# Designing a minibinder for a PadR family transcriptional regulator

The target is a PadR family transcriptional regulator from Bacteroidota.

Target sequence: MNESIGSLEETILLLVLVMQDEAYGVSVGEEYQKQTGKSISIPAIHTVLKRLEKKGFLTSTMGGATTERGGRKKRLFEITKSGYKIIADLRDTRNNLWKIAPQLNMA

Starting binder: SLREELKEIAEKLKKAETEKEYDELFLQFLEIAFEMYASGDPEDSKLADEAMDKVLEWFEEKFMKDQ

The predicted pose of the binder on its target:
Amino acid sequence: MNESIGSLEETILLLVLVMQDEAYGVSVGEEYQKQTGKSISIPAIHTVLKRLEKKGFLTSTMGGATTERGGRKKRLFEITKSGYKIIADLRDTRNNLWKIAPQLNMA
Amino acid sequence: SLREELKEIAEKLKKAETEKEYDELFLQFLEIAFEMYASGDPEDSKLADEAMDKVLEWFEEKFMKDQ
């Protein structure tokens, strides 16, 4: 089993966590732009979501109109326990390294 | 029909050569697939899922290197 994830996968997984019941391909792409200032194509978002689901880090369902707009079904994504664990572990490792890193004046 | 529209847009996506072109066509593809998912016909949902898998495989092969 491949348990590593790349930086884009980690970001998308975090976005799904932040967005809760509102995460689908288009909305994740919009939130990615909002949070990172970078654009990403909608097919790229769907490719990453599909890979994360195959790795067991996401699940999806065809939801109805469960949000404030539209009456159309969407494939909604939710983070799994293993998805949450992998990004939490990455955060903890990063935080621990920052805590022990010397403070450098790189202005 | 939606099934015919799905086939037509998928063929355009197969031939697309730039990521911008793919992105524009993919939005059209999503609209058609969404209508098929909403139709209530399980065969429409199956066909839309199969087309989605192919379209994303083509995109990944052409524009993404992480597998």

Every structure and binding outcome here comes from computation, not from experiment.

## 1. What does F59H do in helix 3?

Binder F59 has no assignable contacts, because the starting design, the first baseline, cannot be placed reliably on the target. Histidine reduces predicted binding. The placement stays uncertain, so contacts cannot explain the loss.

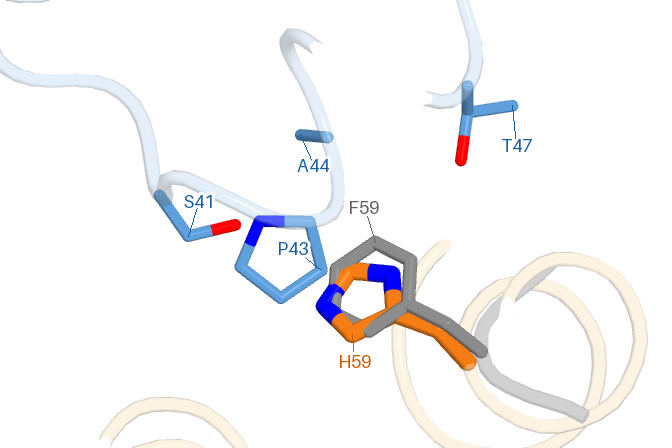
F59H near target S41, P43, A44 and T47, with the old side chain gray, the new one orange and target residues blue. Throughout, dashed lines are the polar contacts of just the one model drawn; the text goes by what most predictions agree on, which may be fewer bonds.

## 2. How does the binder respond to K65P?

K65 sits in the binder's terminal loop, with no established partner. Predicted binding is essentially unchanged, and the baseline stays. Proline restricts the backbone but finds no consistent contact with the target.

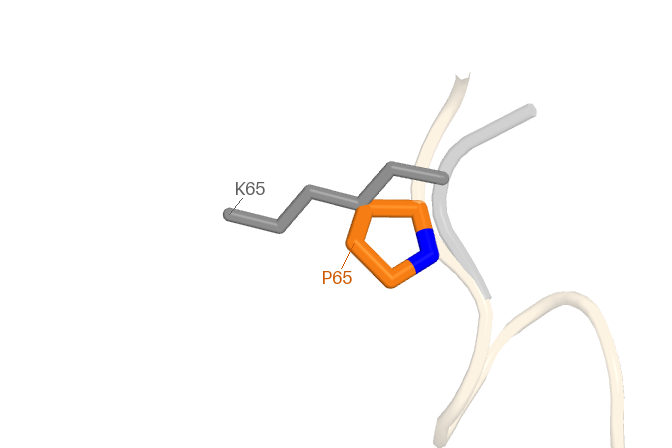
K65P, with no target residue near enough to draw.

## 3. What comes of M64L?

This substitution puts branched leucine in place of flexible M64, a binder loop residue whose contacts are unresolved. The result is reduced predicted binding, with no dependable model of the complex to show why.

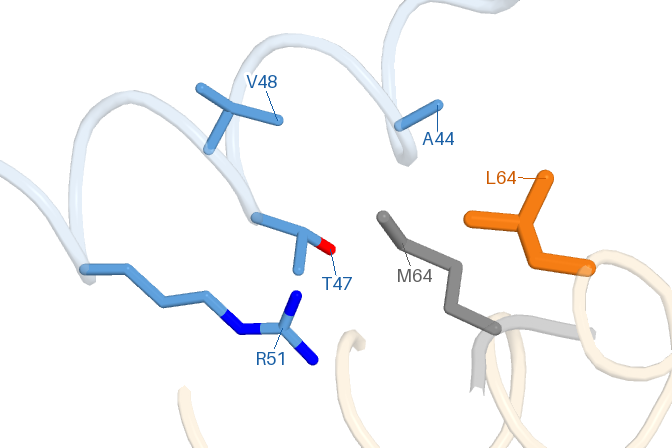
M64L beside target A44, T47, V48 and R51.

## 4. What if L30S and M64S are combined?

Binder L30 in helix 2 and M64 in the loop, neither with known partners, both become small, polar serines. Together they reduce predicted binding. Lost hydrophobic surface may matter, but the docking is uncertain and the two effects cannot be separated.

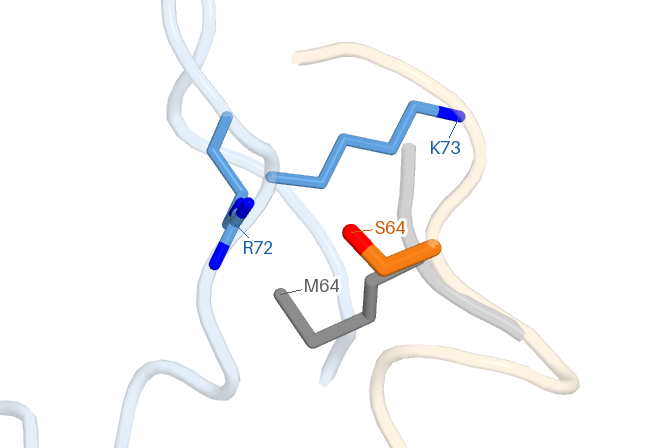
M64S with target R72 and K73, the old binder overlaid on the new pose.

## 5. How does M64V fare?

Binder M64, still without defined contacts, becomes the shorter valine. Predicted binding is reduced, and the complex remains unresolved. Since leucine also loses to methionine, hydrophobicity alone seems insufficient here.

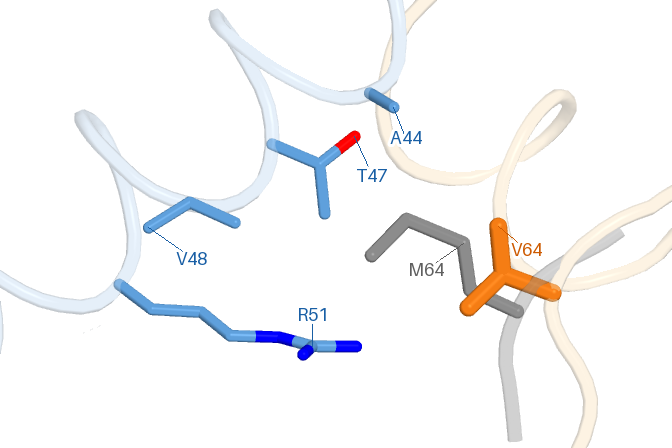
M64V near target A44, T47, V48 and R51.

## 6. What follows from L30V with L56S?

Both substitutions shorten binder leucines with no established contacts, one in helix 2 and one in helix 3. The pair reduces predicted binding. No trustworthy arrangement emerges, and neither substitution can be blamed alone.

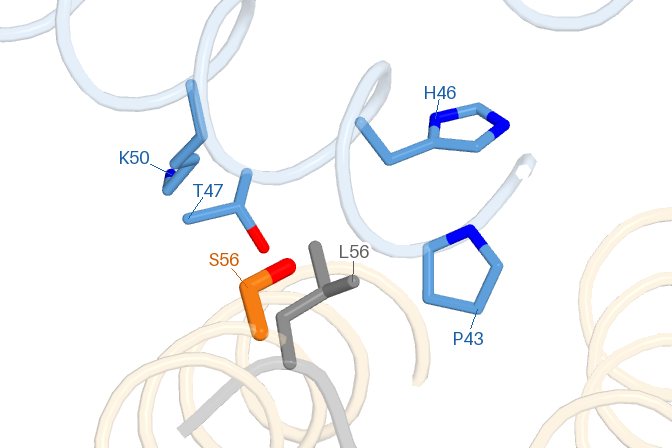
L56S alongside target P43, H46, T47 and K50.

## 7. Does D66E make a difference?

D66, in the binder's loop and without a known partner, gains a methylene group and keeps its charge. This leaves predicted binding about the same, so it is not kept. E66 has no persistent target contact, which may explain the indifference.

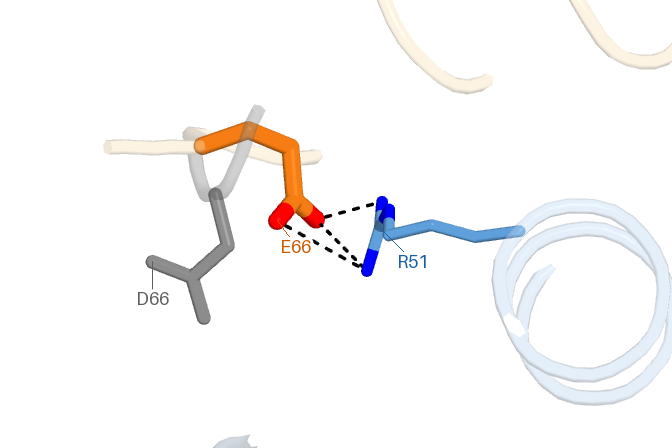
D66E with target R51.

## 8. What is the effect of F59V?

Valine replaces the aromatic F59 in binder helix 3, whose partners are undefined. Predicted binding is reduced, again without a reliable placement. Taken with F59H, this suggests that the position prefers a sizeable nonpolar ring.

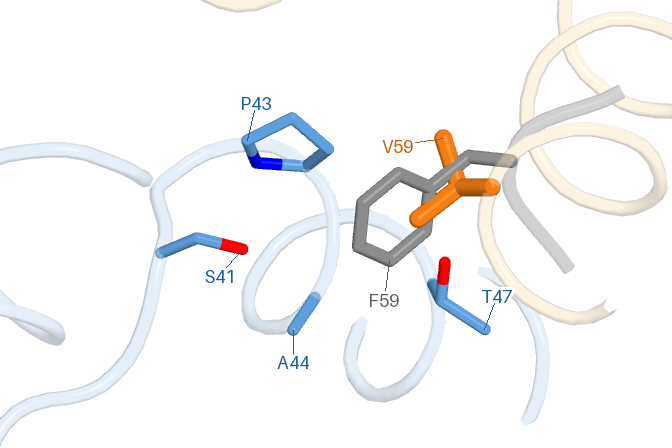
F59V near target S41, P43, A44 and T47.

## 9. What happens with D23E and E31G together?

In binder helix 2, one acidic side chain grows and another is removed, neither having had assignable contacts. Predicted binding is improved, and both substitutions enter the baseline.

The binder now has a defined position. Its E23 lies against target S41, I42 and P43 and hydrogen-bonds to the I42 backbone, while its G31 makes no lasting contact. Glutamate's extra reach plausibly allows that bond, although removing E31 may also contribute.

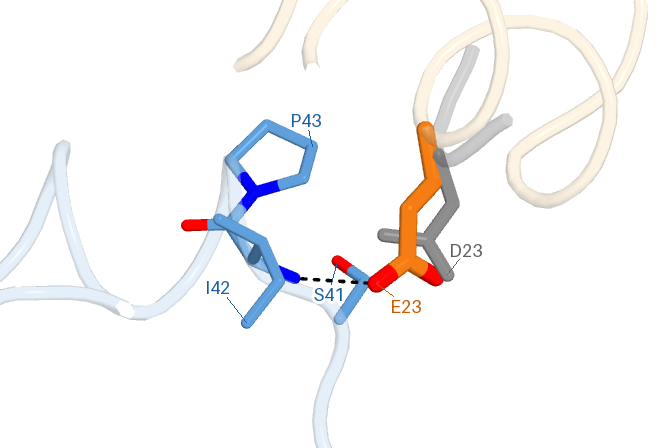
D23E beside target S41, I42 and P43.

## 10. How does F26H play out?

F26, in binder helix 2, rests against target I42, P43 and H46. With histidine, predicted binding is sharply reduced. The binder no longer docks convincingly, probably because a smaller, more polar ring covers this largely nonpolar patch poorly.

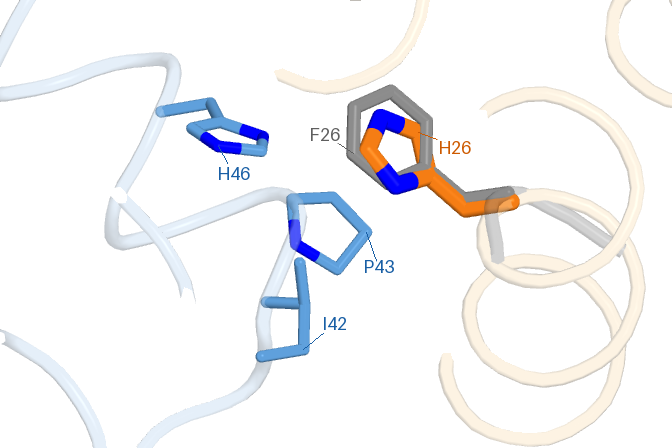
F26H with target I42, P43 and H46.

## 11. What does E19A change?

Binder E19, early in helix 2, touches target S41 and forms a hydrogen bond with it. Alanine reduces predicted binding and leaves the placement uncertain. A methyl group cannot accept that hydrogen bond, which may help locate this end of the helix.

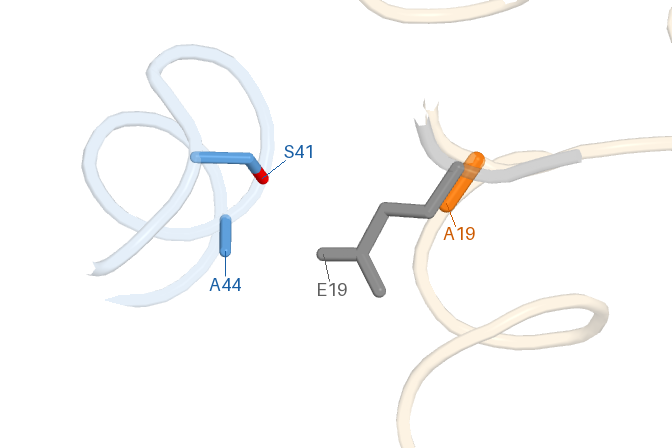
E19A near target S41 and A44.

## 12. What about L56S by itself?

In the baseline, L56 of binder helix 3 leans on target H46. Predicted binding is reduced with serine. Binder S56 touches target T47 instead and binder F34 meets target R72, while binder E23 loses both its packing and its backbone hydrogen bond with target I42. Leucine's bulk therefore seems to keep the wider interface aligned.

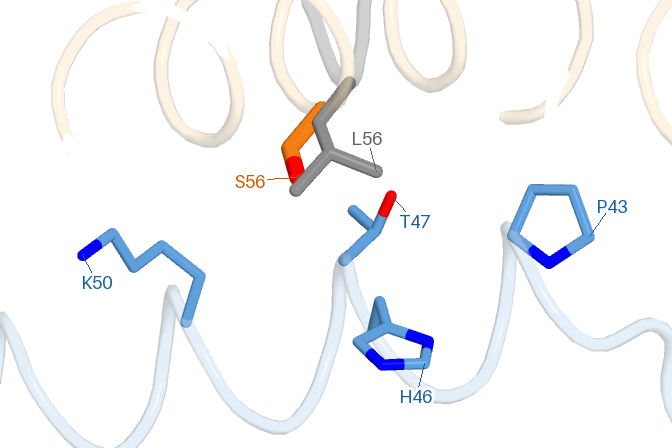
L56S among target P43, H46, T47 and K50.

## 13. Where does Y22Q lead?

Y22 in binder helix 2 sits against target P43. Glutamine greatly reduces predicted binding, and no clear bound arrangement survives. Aromatic rings often stack well on proline, and a flexible amide is probably a poor substitute for that flat surface.

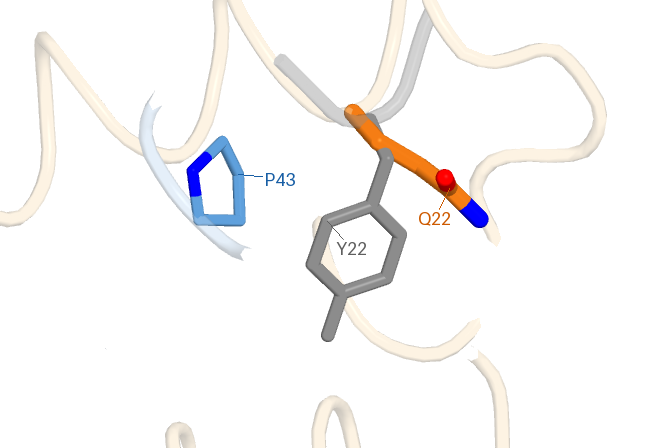
Y22Q beside target P43.

## 14. How does Y37H compare with the baseline?

Binder Y37, late in helix 2, contacts target M62. Histidine improves predicted binding and is carried forward. H37 touches the same methionine, so the contacts do not explain the gain, though a smaller ring may fit this edge more easily.

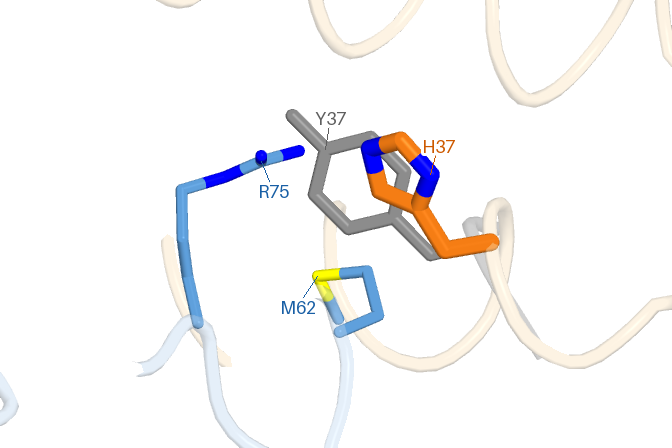
Y37H with target M62 and R75.

## 15. What results from F59W?

F59 in binder helix 3 now covers target P43 and A44. Predicted binding is strongly reduced by tryptophan, and the docking becomes unreliable. The larger ring may crowd these small residues. Histidine and valine also lost on the starting design, suggesting that phenylalanine has a particularly suitable size and character.

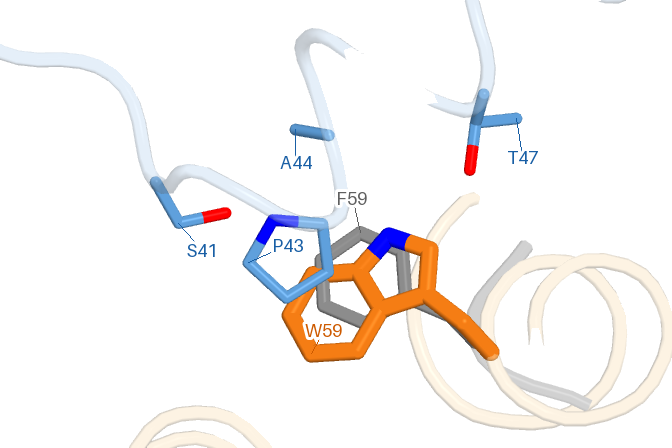
F59W near target S41, P43, A44 and T47.

## 16. What do F34W and H37Y do as a pair?

Binder F34 and H37 both touch target M62 from helix 2, and this trial enlarges both rings. The combination reduces predicted binding. Binder W34 lies against target R75 instead, while Y37 stays on the methionine. Undoing Y37H could account for the loss, so tryptophan's own effect is unclear.

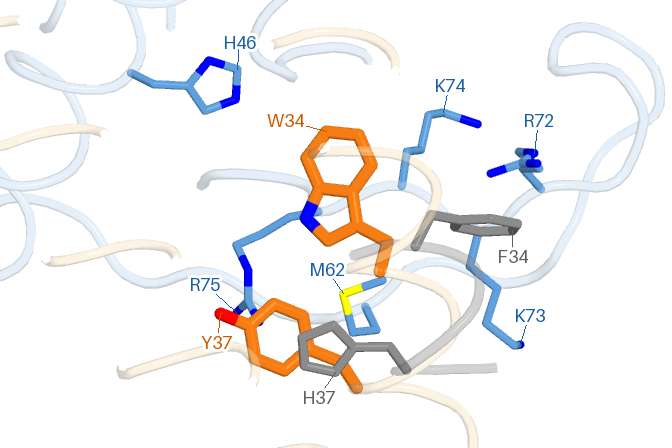
F34W and H37Y with target H46, M62 and R72 to R75.

## 17. And if F34W accompanies F26V?

In binder helix 2, F26 contacts target I42, P43 and H46, and F34 contacts target M62. A large reduction in predicted binding follows, with no credible placement. Losing the ring at position 26 is a plausible cause, given F26H, but this trial does not isolate it.

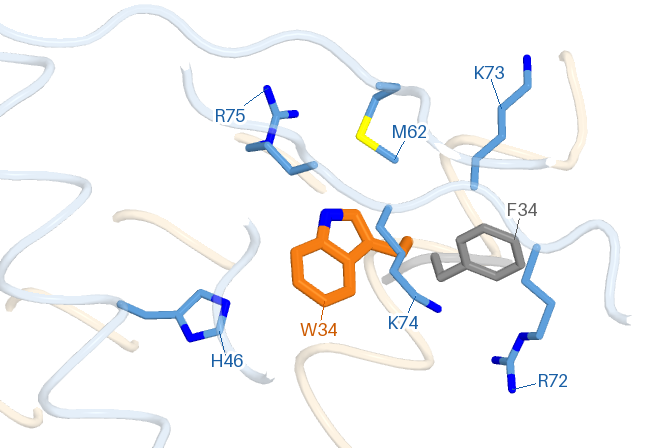
F34W with target H46, M62 and R72 to R75, the variant overlaid on the earlier design's pose.

## 18. What does the interface make of E23A?

From helix 2, binder E23 spans target S41, I42 and P43 and hydrogen-bonds to the I42 backbone. Predicted binding is reduced on changing it to alanine. A23 reaches only target P43, which supports the idea that glutamate's length and hydrogen-bonding tip are useful here.

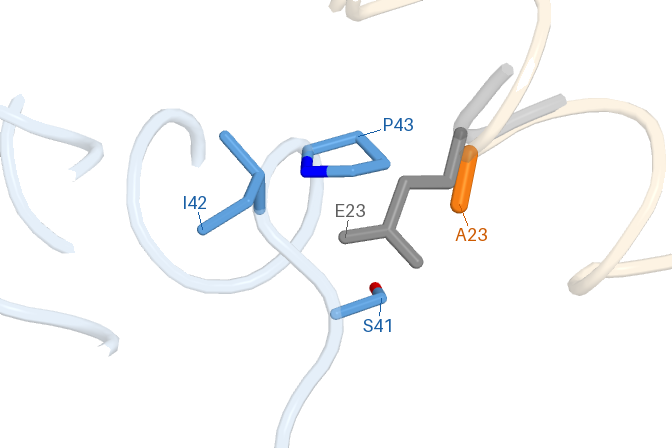
E23A beside target S41, I42 and P43.

## 19. How does F34S turn out?

Serine replaces F34, the ring in binder helix 2 that rests on target M62. Predicted binding is greatly improved, making this the new baseline. Binder S34 gives up the methionine contact and hydrogen-bonds to the backbone of K73, in a target loop. A small hydroxyl side chain probably lets that loop approach closely while offering a polar partner that phenylalanine cannot.

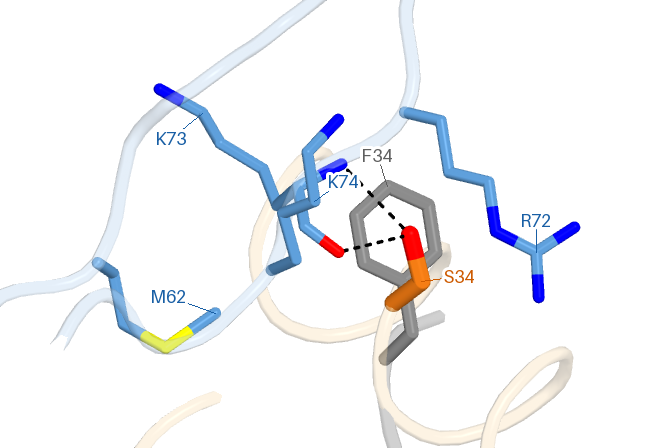
F34S near target M62, R72, K73 and K74.

## What does this target want from a binder?

The best design carries D23E, E31G, F34S and Y37H. Its interface is modelled with confidence, and its predicted binding is greatly improved over the start.

Final binder: SLREELKEIAEKLKKAETEKEYEELFLQFLGIASEMHASGDPEDSKLADEAMDKVLEWFEEKFMKDQ

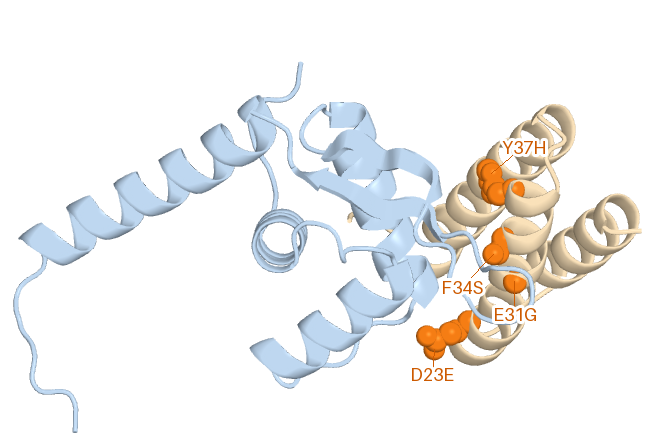
The final complex, with the target pale blue, the binder pale orange and side chains that differ from the start as orange spheres.

The predictions favor aromatic cover around target P43, supplied by binder Y22, F26 and F59. Hydrophobic side chains extend that surface: binder L27 meets target I42, L30 meets target H46, L56 meets target H46 and K50, and M64 meets target A44 and T47.

At the edges, they favor well-placed polar groups. Binder E19 and E23 hydrogen-bond to target S41 and the I42 backbone, respectively. Further along helix 2, a small serine at 34 bonds to the target K73 backbone, and histidine at 37 lies against target M62 and K73. Binder D49, D53 and E60 form modelled salt bridges with target R75, K50 and R51, respectively, though no trial tests them.

The predictions argue against trading binder Y22 or F26 for smaller, more polar residues, trimming E19, E23 or L56, or making F59 either larger or smaller. Bulky rings at binder positions 34 and 37 also appear less suitable than serine and histidine.